# Designing a minibinder for a YXWGXW repeat protein

Our target is a YXWGXW repeat-containing protein from Calditrichota, and the sequence we use may be just one domain of it. The site is a strand and its flanking loops, together with a nearby patch of aromatic side chains.

Here is the target: MKKLSFYIVALIFLSGAFMPARAQIVVKTKPLRPRVVVIKPAQPGSNYVWIAGHWVVKNHRYVWKKGRWVKARPHQKWLNGHWKKNRRGWVWVPGRWMKI

And here is our starting minibinder, 92 residues long: SENEPVYSPEEIEALAELVVSKLIALKAEGDPDATDIIVQLLLKKNGKQLEEVIRRVKAKLEAAGYDLSDVTVEVEDDKETNLYSVYFILPQ

Structure prediction before any mutation:
């Protein structure tokens, strides 16, 4: 009885932790990043899209991630993320796939 | 395979020259909002050719007057795409 109730609560918390679009925070100034130039003489194939360097939230802070190739999604194109200003500061808007 | 040549010697030289050219240009421009400068090079996998590109980049930077102790090289092996990501890093 009580062990089953514990598992139900744990599942609810884990489900909440898998809401990834959630990880946006507001910062007063945009974080510093390395200046990166990418030289791409190699491409893994025509079914790959370049994801530019971007920000992710980890432990309530923005962490910069390097660019990489990912598999294209059929009938979709990748839109890179960007900084958006609001009254409280800056929020990183994550990149997304857009149907075409 | 990884052991067979993927790039010609001329291509290896051109890649090394391009990496160095970009590093020097970034260093000369400067950017107070950046932490360091990076040239990320994406290569088809070949361990011997990877080492040769790195060697030529370091030699060219040293010939250009850079202290190699300031140069960091990181290599990321992407198994899914079968590419190396090679990072040539200099402080601002």
């Amino acid at each position: 009885m009580k062990k089953l109730s514990f598992y139900i609560v744990a599942l609810i918390f884990l489900s909440g932790a898998f809401m990834p679009a959630r990880a946006q925070i507001v910062v007063k100034t945009k974080p510093l990043r390395p200046r990166v130039v990418v030289i791409k003489p190699a491409q893994p194939g025509s079914n790959y899209v370049w994801i530019a360097g971007h920000w992710v939230v980890k432990n309530h802070r923005y962490v910069w991630k390097k660019g990489r190739w990912v598999k294209a999604r059929p009938h979709q194109k990748w839109l890179n993320g960007h900084w958006k200003k609001n009254r409280r500061g800056w929020v990183w808007v994550p990149g997304r796939w857009m149907k075409i | 395979s990884e052991n067979e040549p993927v790039y010609s010697p001329e291509e290896i030289e051109a890649l090394a020259e391009l990496v160095v050219s970009k590093l020097i240009a970034l260093k000369a421009e400067g950017d107070p909002d950046a932490t360091d400068i990076i040239v990320q090079l994406l290569l088809k996998k070949n361990g011997k050719q990877l080492e040769e590109v790195i060697r030529r980049v370091k030699a060219k930077l040293e010939a250009a007057g850079y202290d190699l102790s300031d140069v960091t090289v990181e290599v990321e092996d992407d198994k899914e795409t079968n590419l190396y990501s090679v990072y040539f890093i200099l402080p601002q």

Every structure here is modelled, and every effect on binding is predicted from those models rather than measured.

The binder's first strand pairs, backbone to backbone, with the target strand running from Arg35 to Ile39. Its first helix lies over target Val37, Ile39 and Pro41, and the loop between helix and strand meets target Leu32, Arg33 and Arg35. We compare each step with the best design so far, which I'll call the baseline. Mutations always refer to the binder.

## The loop and the paired strand

We begin with D33E and I37V together. Binder Asp33 only grazes target Leu32 and Arg33, and binder Ile37 hardly reaches target Arg35. The pair is predicted to strengthen binding, and it becomes the baseline. The new Glu33 makes a backbone hydrogen bond with target Arg33, while the valine stays peripheral. Longer backbone pairing may be the reason, though we cannot separate the two mutations.

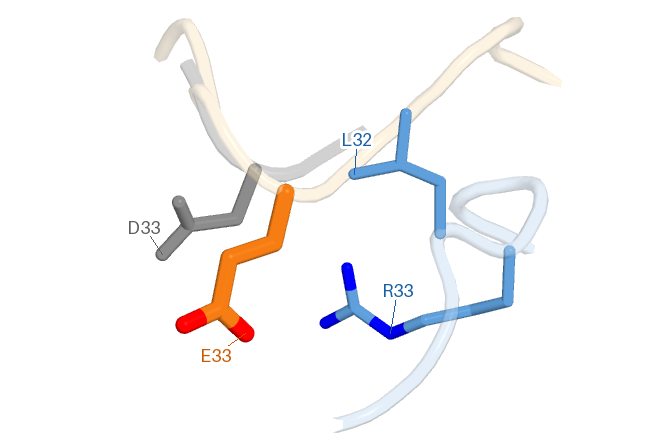
D33E beside target Leu32 and Arg33, with the old side chain gray, the new one orange and target residues blue. Throughout, dashed lines are the polar contacts of just the one model drawn; a bond that most other predictions lack is treated as absent in the text.

Next is D31G, at a loop aspartate that forms a salt bridge with target Arg33. Predicted affinity decreases, so the aspartate stays. Glycine merely brushes target Arg35, and although binder Gly30 gains a hydrogen bond to that arginine, backbone bonds from binder Thr35 and Leu42 disappear. The missing charge and a looser loop could both contribute.

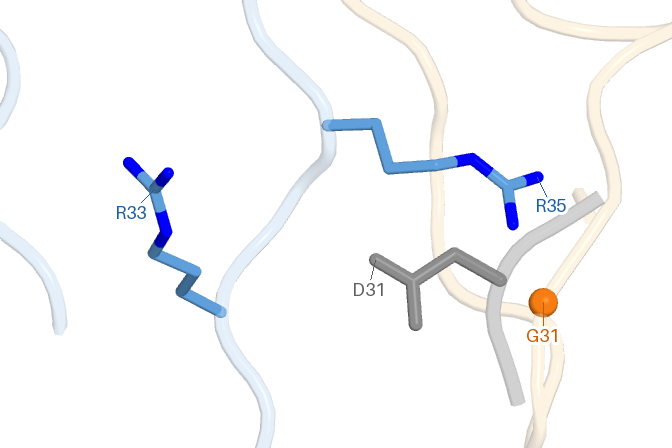
D31G with target Arg33 and Arg35.

Along the strand, L42Q changes a leucine resting against target Lys40, Trp50 and Trp69. This is computed to be unfavorable, and we keep the leucine. Glutamine preserves the backbone bonds but loses target Trp69, while the binder picks up contacts elsewhere. A polar amide probably suits this aromatic patch less well than a hydrocarbon does.

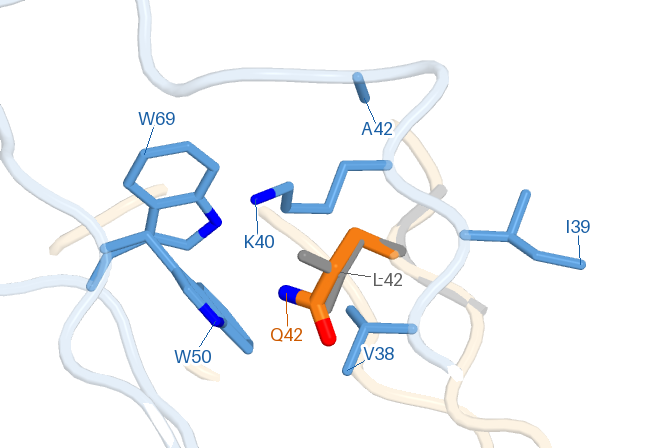
L42Q among target residues including Lys40, Trp50 and Trp69.

## The helix and the adjoining loop

Now we combine L18K and V37P. Binder Leu18 lies against target Ile39, and binder Val37 scarcely meets target Arg35. Predicted binding is about the same, and the baseline stands. Lysine still covers target Ile39, presumably with its hydrocarbon stem, and proline remains marginal. Backbone bonds from binder Asp36 and Leu42 are lost, perhaps offset by new contacts around the loop.

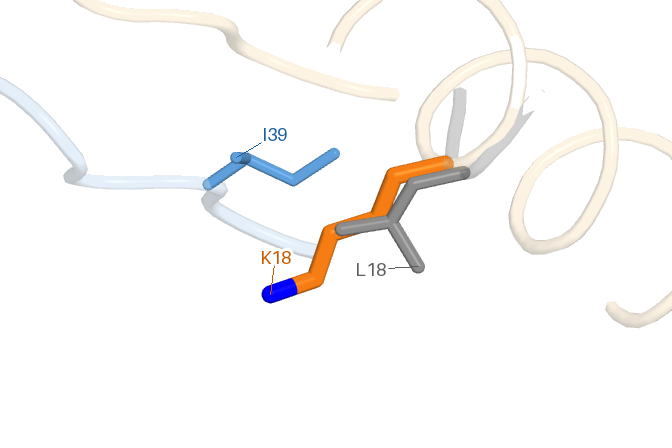
L18K next to target Ile39.

P32A replaces a loop proline that makes only glancing contact with target Leu32. Predicted affinity hardly moves, so we leave the proline in place. Alanine is just as detached, which suggests that this side chain contributes little to the interface.

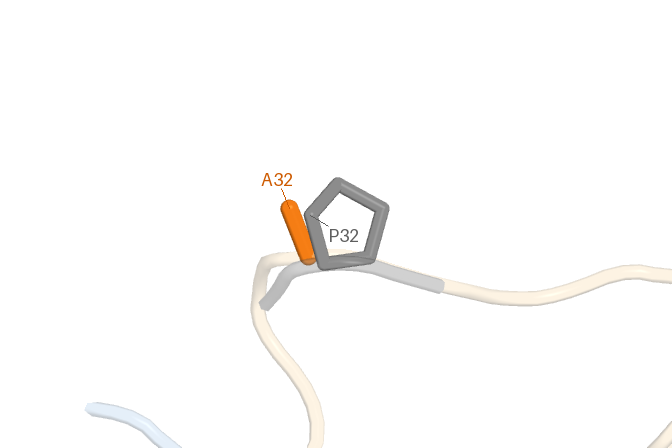
P32A, with no target residue close enough to be drawn.

The next step pairs L26W with E33Q. In the helix, binder Leu26 touches target Arg35 and Val37, while binder Glu33 has its backbone bond to target Arg33. We see essentially no change in predicted binding, and take neither mutation. Both new residues keep the old partners. There seems to be room for a large ring at binder position 26, with no evident reward for the bulk.

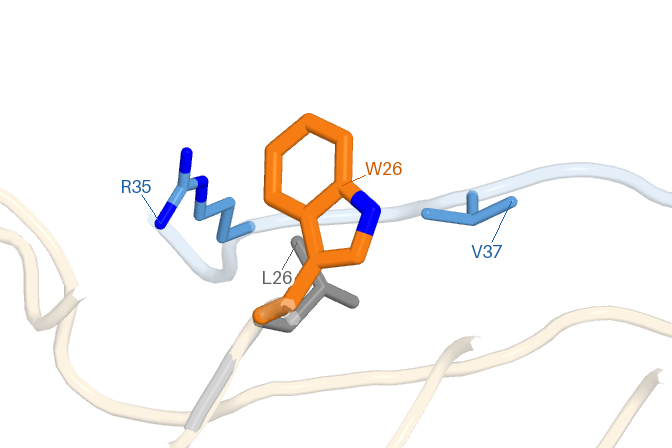
L26W against target Arg35 and Val37.

## The two ends of the site

On the binder's third strand, L83T changes a leucine that sits against target Ala42. Predicted binding is weaker, and we stay with the baseline. The variant cannot be placed reliably on the target, so we have no new contacts to read. My guess is that short, beta-branched threonine lacks the reach.

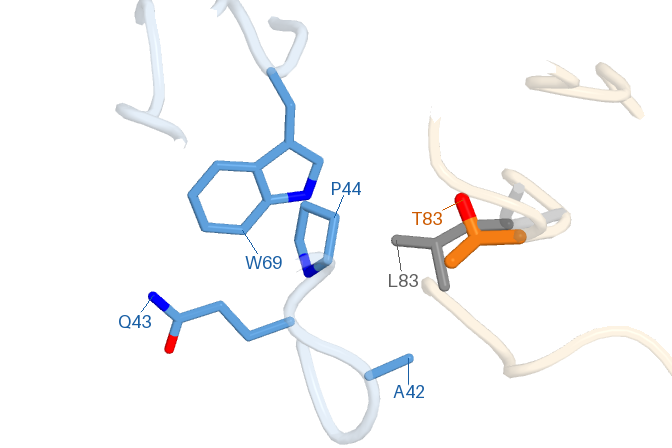
L83T near target Ala42, Gln43, Pro44 and Trp69.

Back in the loop, A34V enlarges an alanine that touches target Arg35. The mutation is predicted to weaken binding and is dropped. Here too the modelled arrangement is uncertain. Valine might crowd the arginine or alter the loop's shape, but that is conjecture.

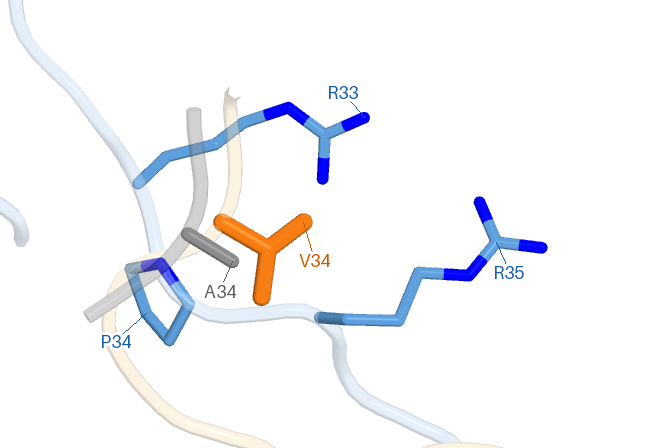
A34V with target Arg33, Pro34 and Arg35.

L43K, on the first strand, replaces a leucine that only skims target Pro41 and Ala42. Predicted affinity is far lower, so the leucine remains. No trustworthy complex emerges, and the old contacts are too faint to explain so large an effect. The leucine may support the binder's own fold, where a charge could be hard to accommodate.

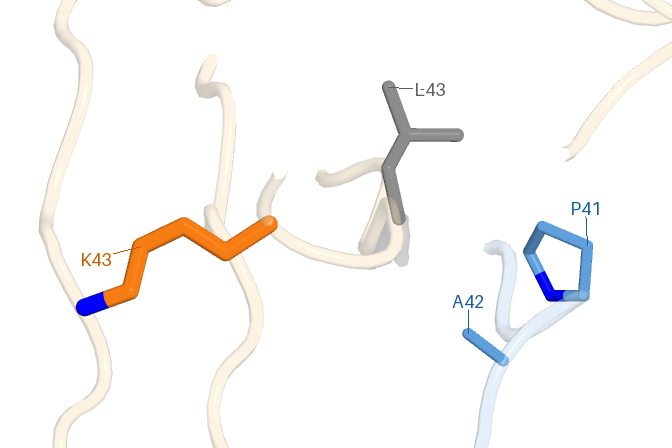
L43K laid onto the earlier design's pose, beside target Pro41 and Ala42.

## The central strand and target Lys66

Now take L26I with I38E. Binder Leu26 contacts target Arg35 and Val37, and binder Ile38 bonds to their backbone while its side chain covers target Pro34 and Val36. Predicted affinity increases, and both mutations enter the baseline. Ile26 keeps the leucine's partners. Glu38 retains the backbone bonds and target Val36, gives up target Pro34, and forms a salt bridge with target Lys66. Binder Glu80 also meets target Tyr48. The charge pair is an appealing explanation, but this step cannot divide the credit.

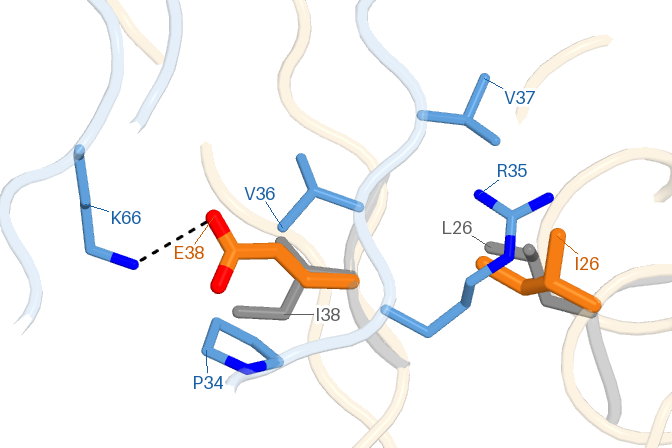
I38E and L26I with target Pro34, Arg35, Val36, Val37 and Lys66.

Y87F removes the hydroxyl from a third-strand tyrosine that leans on target Lys66. Predicted binding is stronger, and we carry the phenylalanine forward. Its ring still lies against the lysine, while binder Glu80 loses target Tyr48. These contacts don't explain the gain, though the ring may be easier to bury without its hydroxyl.

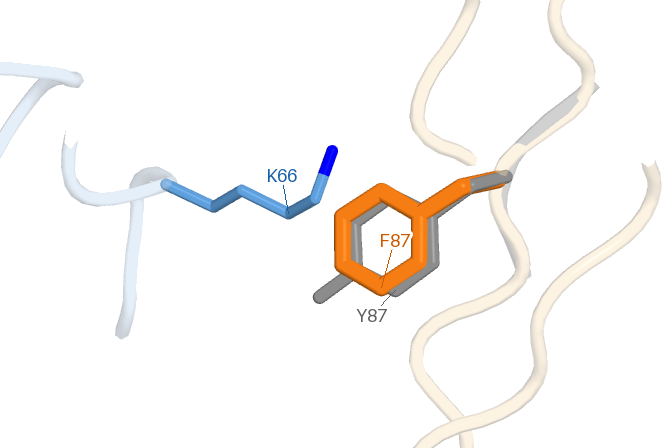
Y87F beside target Lys66.

## Around target Arg33 and Arg35

With E33W, we put a large aromatic residue where glutamate bonds to target Arg33 through its backbone. Predicted affinity is roughly unchanged, so glutamate stays. Tryptophan keeps that bond, adds further hydrogen bonding to the arginine and touches target Leu32, but binder Leu83 loses target Ala42 and Gln43. Gains at one end may be cancelled at the other.

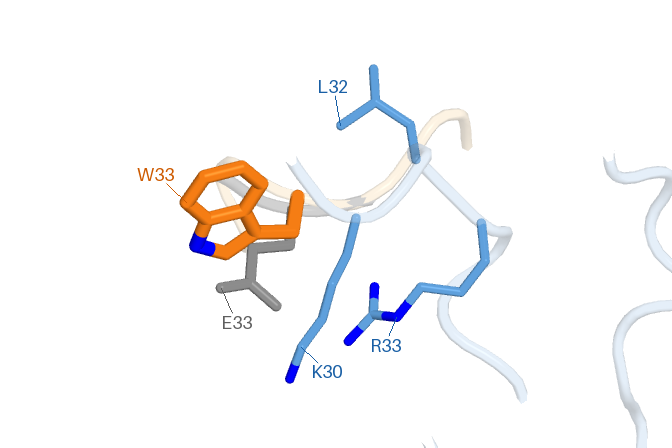
E33W with target Lys30, Leu32 and Arg33.

I26L restores the original helix residue, where isoleucine now touches target Arg35 and Val37. This is computed to be strongly unfavorable, and we retain isoleucine. Leucine reaches the same partners, but the loop's contacts shift: binder Ala34 leaves target Arg35, binder Asp31 moves against it, and binder Asp36 meets target Pro34. So Ile26 matters in its own right, at least in this baseline. Its shape may help seat the arginine, although the contacts hardly account for the size of the effect.

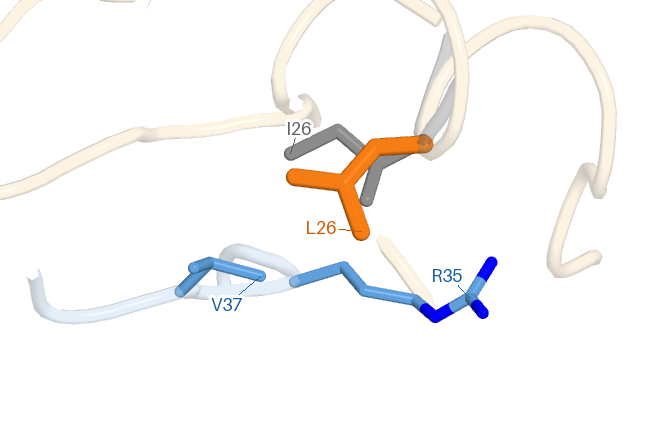
I26L against target Arg35 and Val37.

D36W changes a loop aspartate whose backbone bonds to target Arg35. Predicted affinity is lower, and the baseline holds. Tryptophan keeps the bond and adds contact with target Pro34, while binder Leu83 loses target Gln43. Perhaps the new packing cannot repay the loss of a negative charge near the target's arginines.

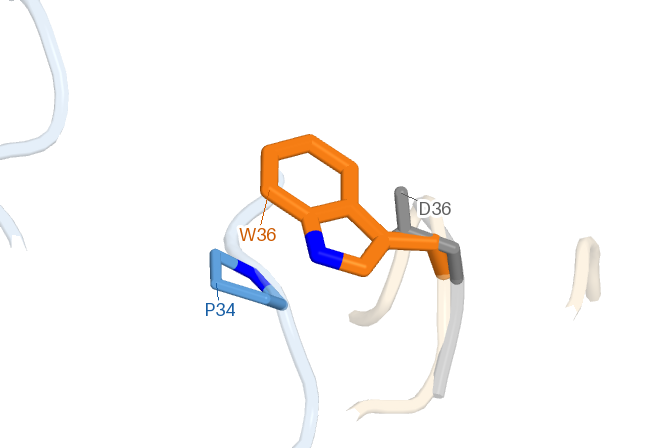
D36W next to target Pro34.

## Along the paired backbone

Q40L and L42Q come together on the first strand. Binder Gln40 touches target Val38 and Trp50 and hydrogen bonds to the backbone of target Gly67. Binder Leu42 lies against target Lys40, Trp50 and Trp69. The combination is predicted to weaken binding greatly, and neither mutation is kept. Strand pairing survives and some contacts appear elsewhere, but Leu40 cannot make the bond to target Gly67, and Gln42 loses target Trp50. The swap probably mismatches the chemistry at both positions, though we never see Q40L alone.

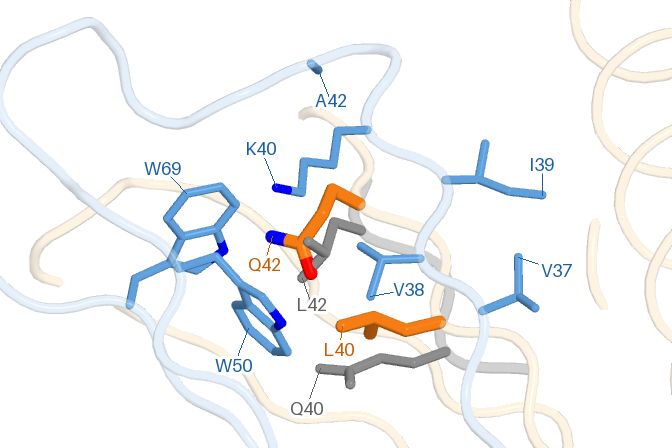
L42Q and Q40L among target residues including Val38, Lys40, Trp50 and Trp69.

T35S takes a methyl group from a loop threonine that touches target Leu32 and makes a backbone bond with target Arg33. Predicted affinity is higher, and serine joins the baseline. It makes the same contacts, so they offer no explanation. Possibly the unbranched side chain lets the loop settle more easily.

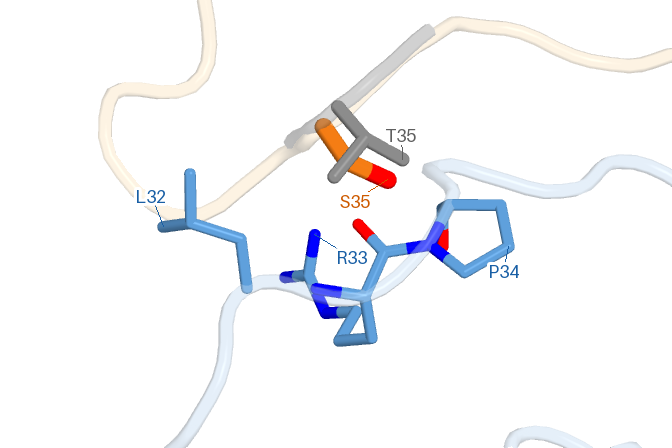
T35S with target Leu32, Arg33 and Pro34.

## Around target Ala42 and Trp69

L83Q replaces the third-strand leucine, which now contacts target Ala42 and Gln43. Predicted binding stays about level, and we keep leucine. Glutamine hydrogen bonds to target Trp69 and the backbone of target Ala42, and binder Thr81 also reaches that tryptophan. Polar bonds appear to substitute for packing here, which fits the idea that threonine is simply too short.

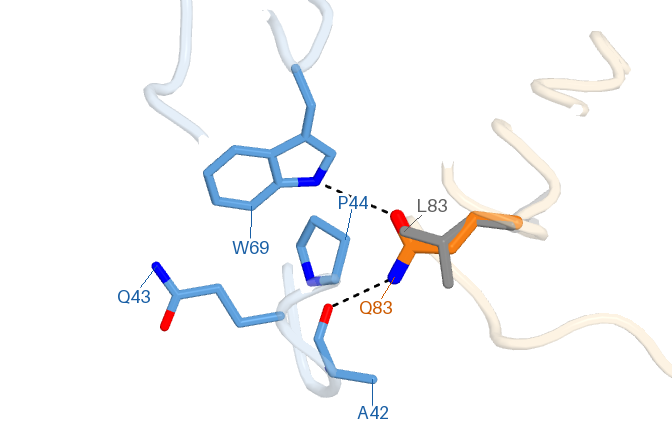
L83Q near target Ala42, Gln43, Pro44 and Trp69.

L83Q then appears alongside V19T. Binder Leu83 again starts against target Ala42 and Gln43, and binder Val19, in the helix, is only just in touch with target Ile39. There is no appreciable change in predicted affinity, so neither is adopted. Glutamine repeats its hydrogen bonds, binder Leu42 gains contact with target Trp69, and threonine stays at the margin, probably too far out to matter.

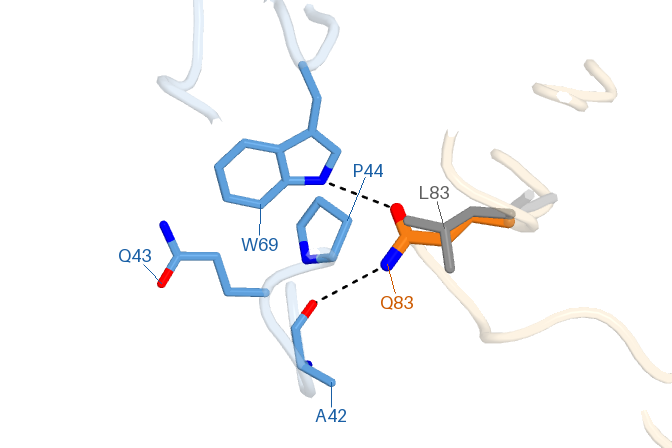
L83Q in the double mutant, with target Ala42, Gln43, Pro44 and Trp69.

## The whole interface

The best design carries L26I, D33E, T35S, I37V, I38E and Y87F. Its predicted binding is much stronger than that of the starting design, and its interface is modelled with confidence.

Here is its sequence: SENEPVYSPEEIEALAELVVSKLIAIKAEGDPEASDVEVQLLLKKNGKQLEEVIRRVKAKLEAAGYDLSDVTVEVEDDKETNLYSVFFILPQ

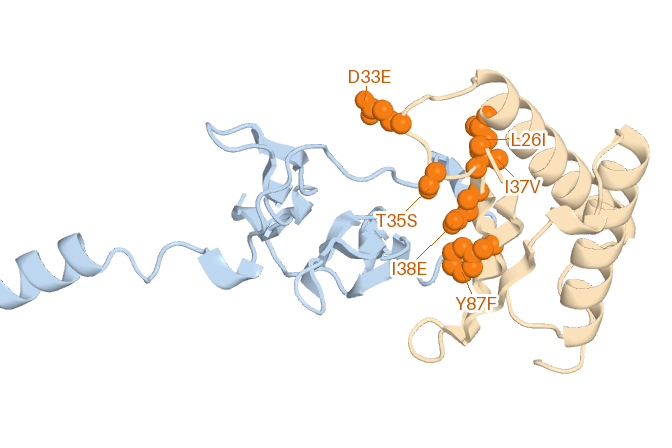
The final complex, with the target pale blue, the binder pale orange and side chains that differ from the start as orange spheres.

So what does this target want? The predictions favor a binder whose loop and first strand pair with the target backbone from Arg33 to Ala42. Around that pairing, binder Leu15, Leu18, Val39, Leu41 and the stem of Lys22 cover target Val37, Ile39 and Pro41.

Near the target's arginines, the predictions favor isoleucine over leucine at binder position 26, aspartates at 31 and 36, and small residues in between, alanine at 34 and serine at 35. Binder position 33 bonds through its backbone and accepts glutamate, glutamine or tryptophan. Facing target Lys66, the preferred design has phenylalanine at 87 and glutamate at 38, although the glutamate is never tested alone. At the aromatic patch, the models favor a hydrogen-bonding glutamine at binder position 40, a hydrophobic leucine at 42, and the reach of leucine or glutamine at 83.

In the binder, the predictions argue against glycine at 31, valine at 34, tryptophan at 36, glutamine at 42, threonine at 83 and especially lysine at 43. None of the added tryptophans brings a predicted gain, whereas small adjustments to side chains already at the interface do.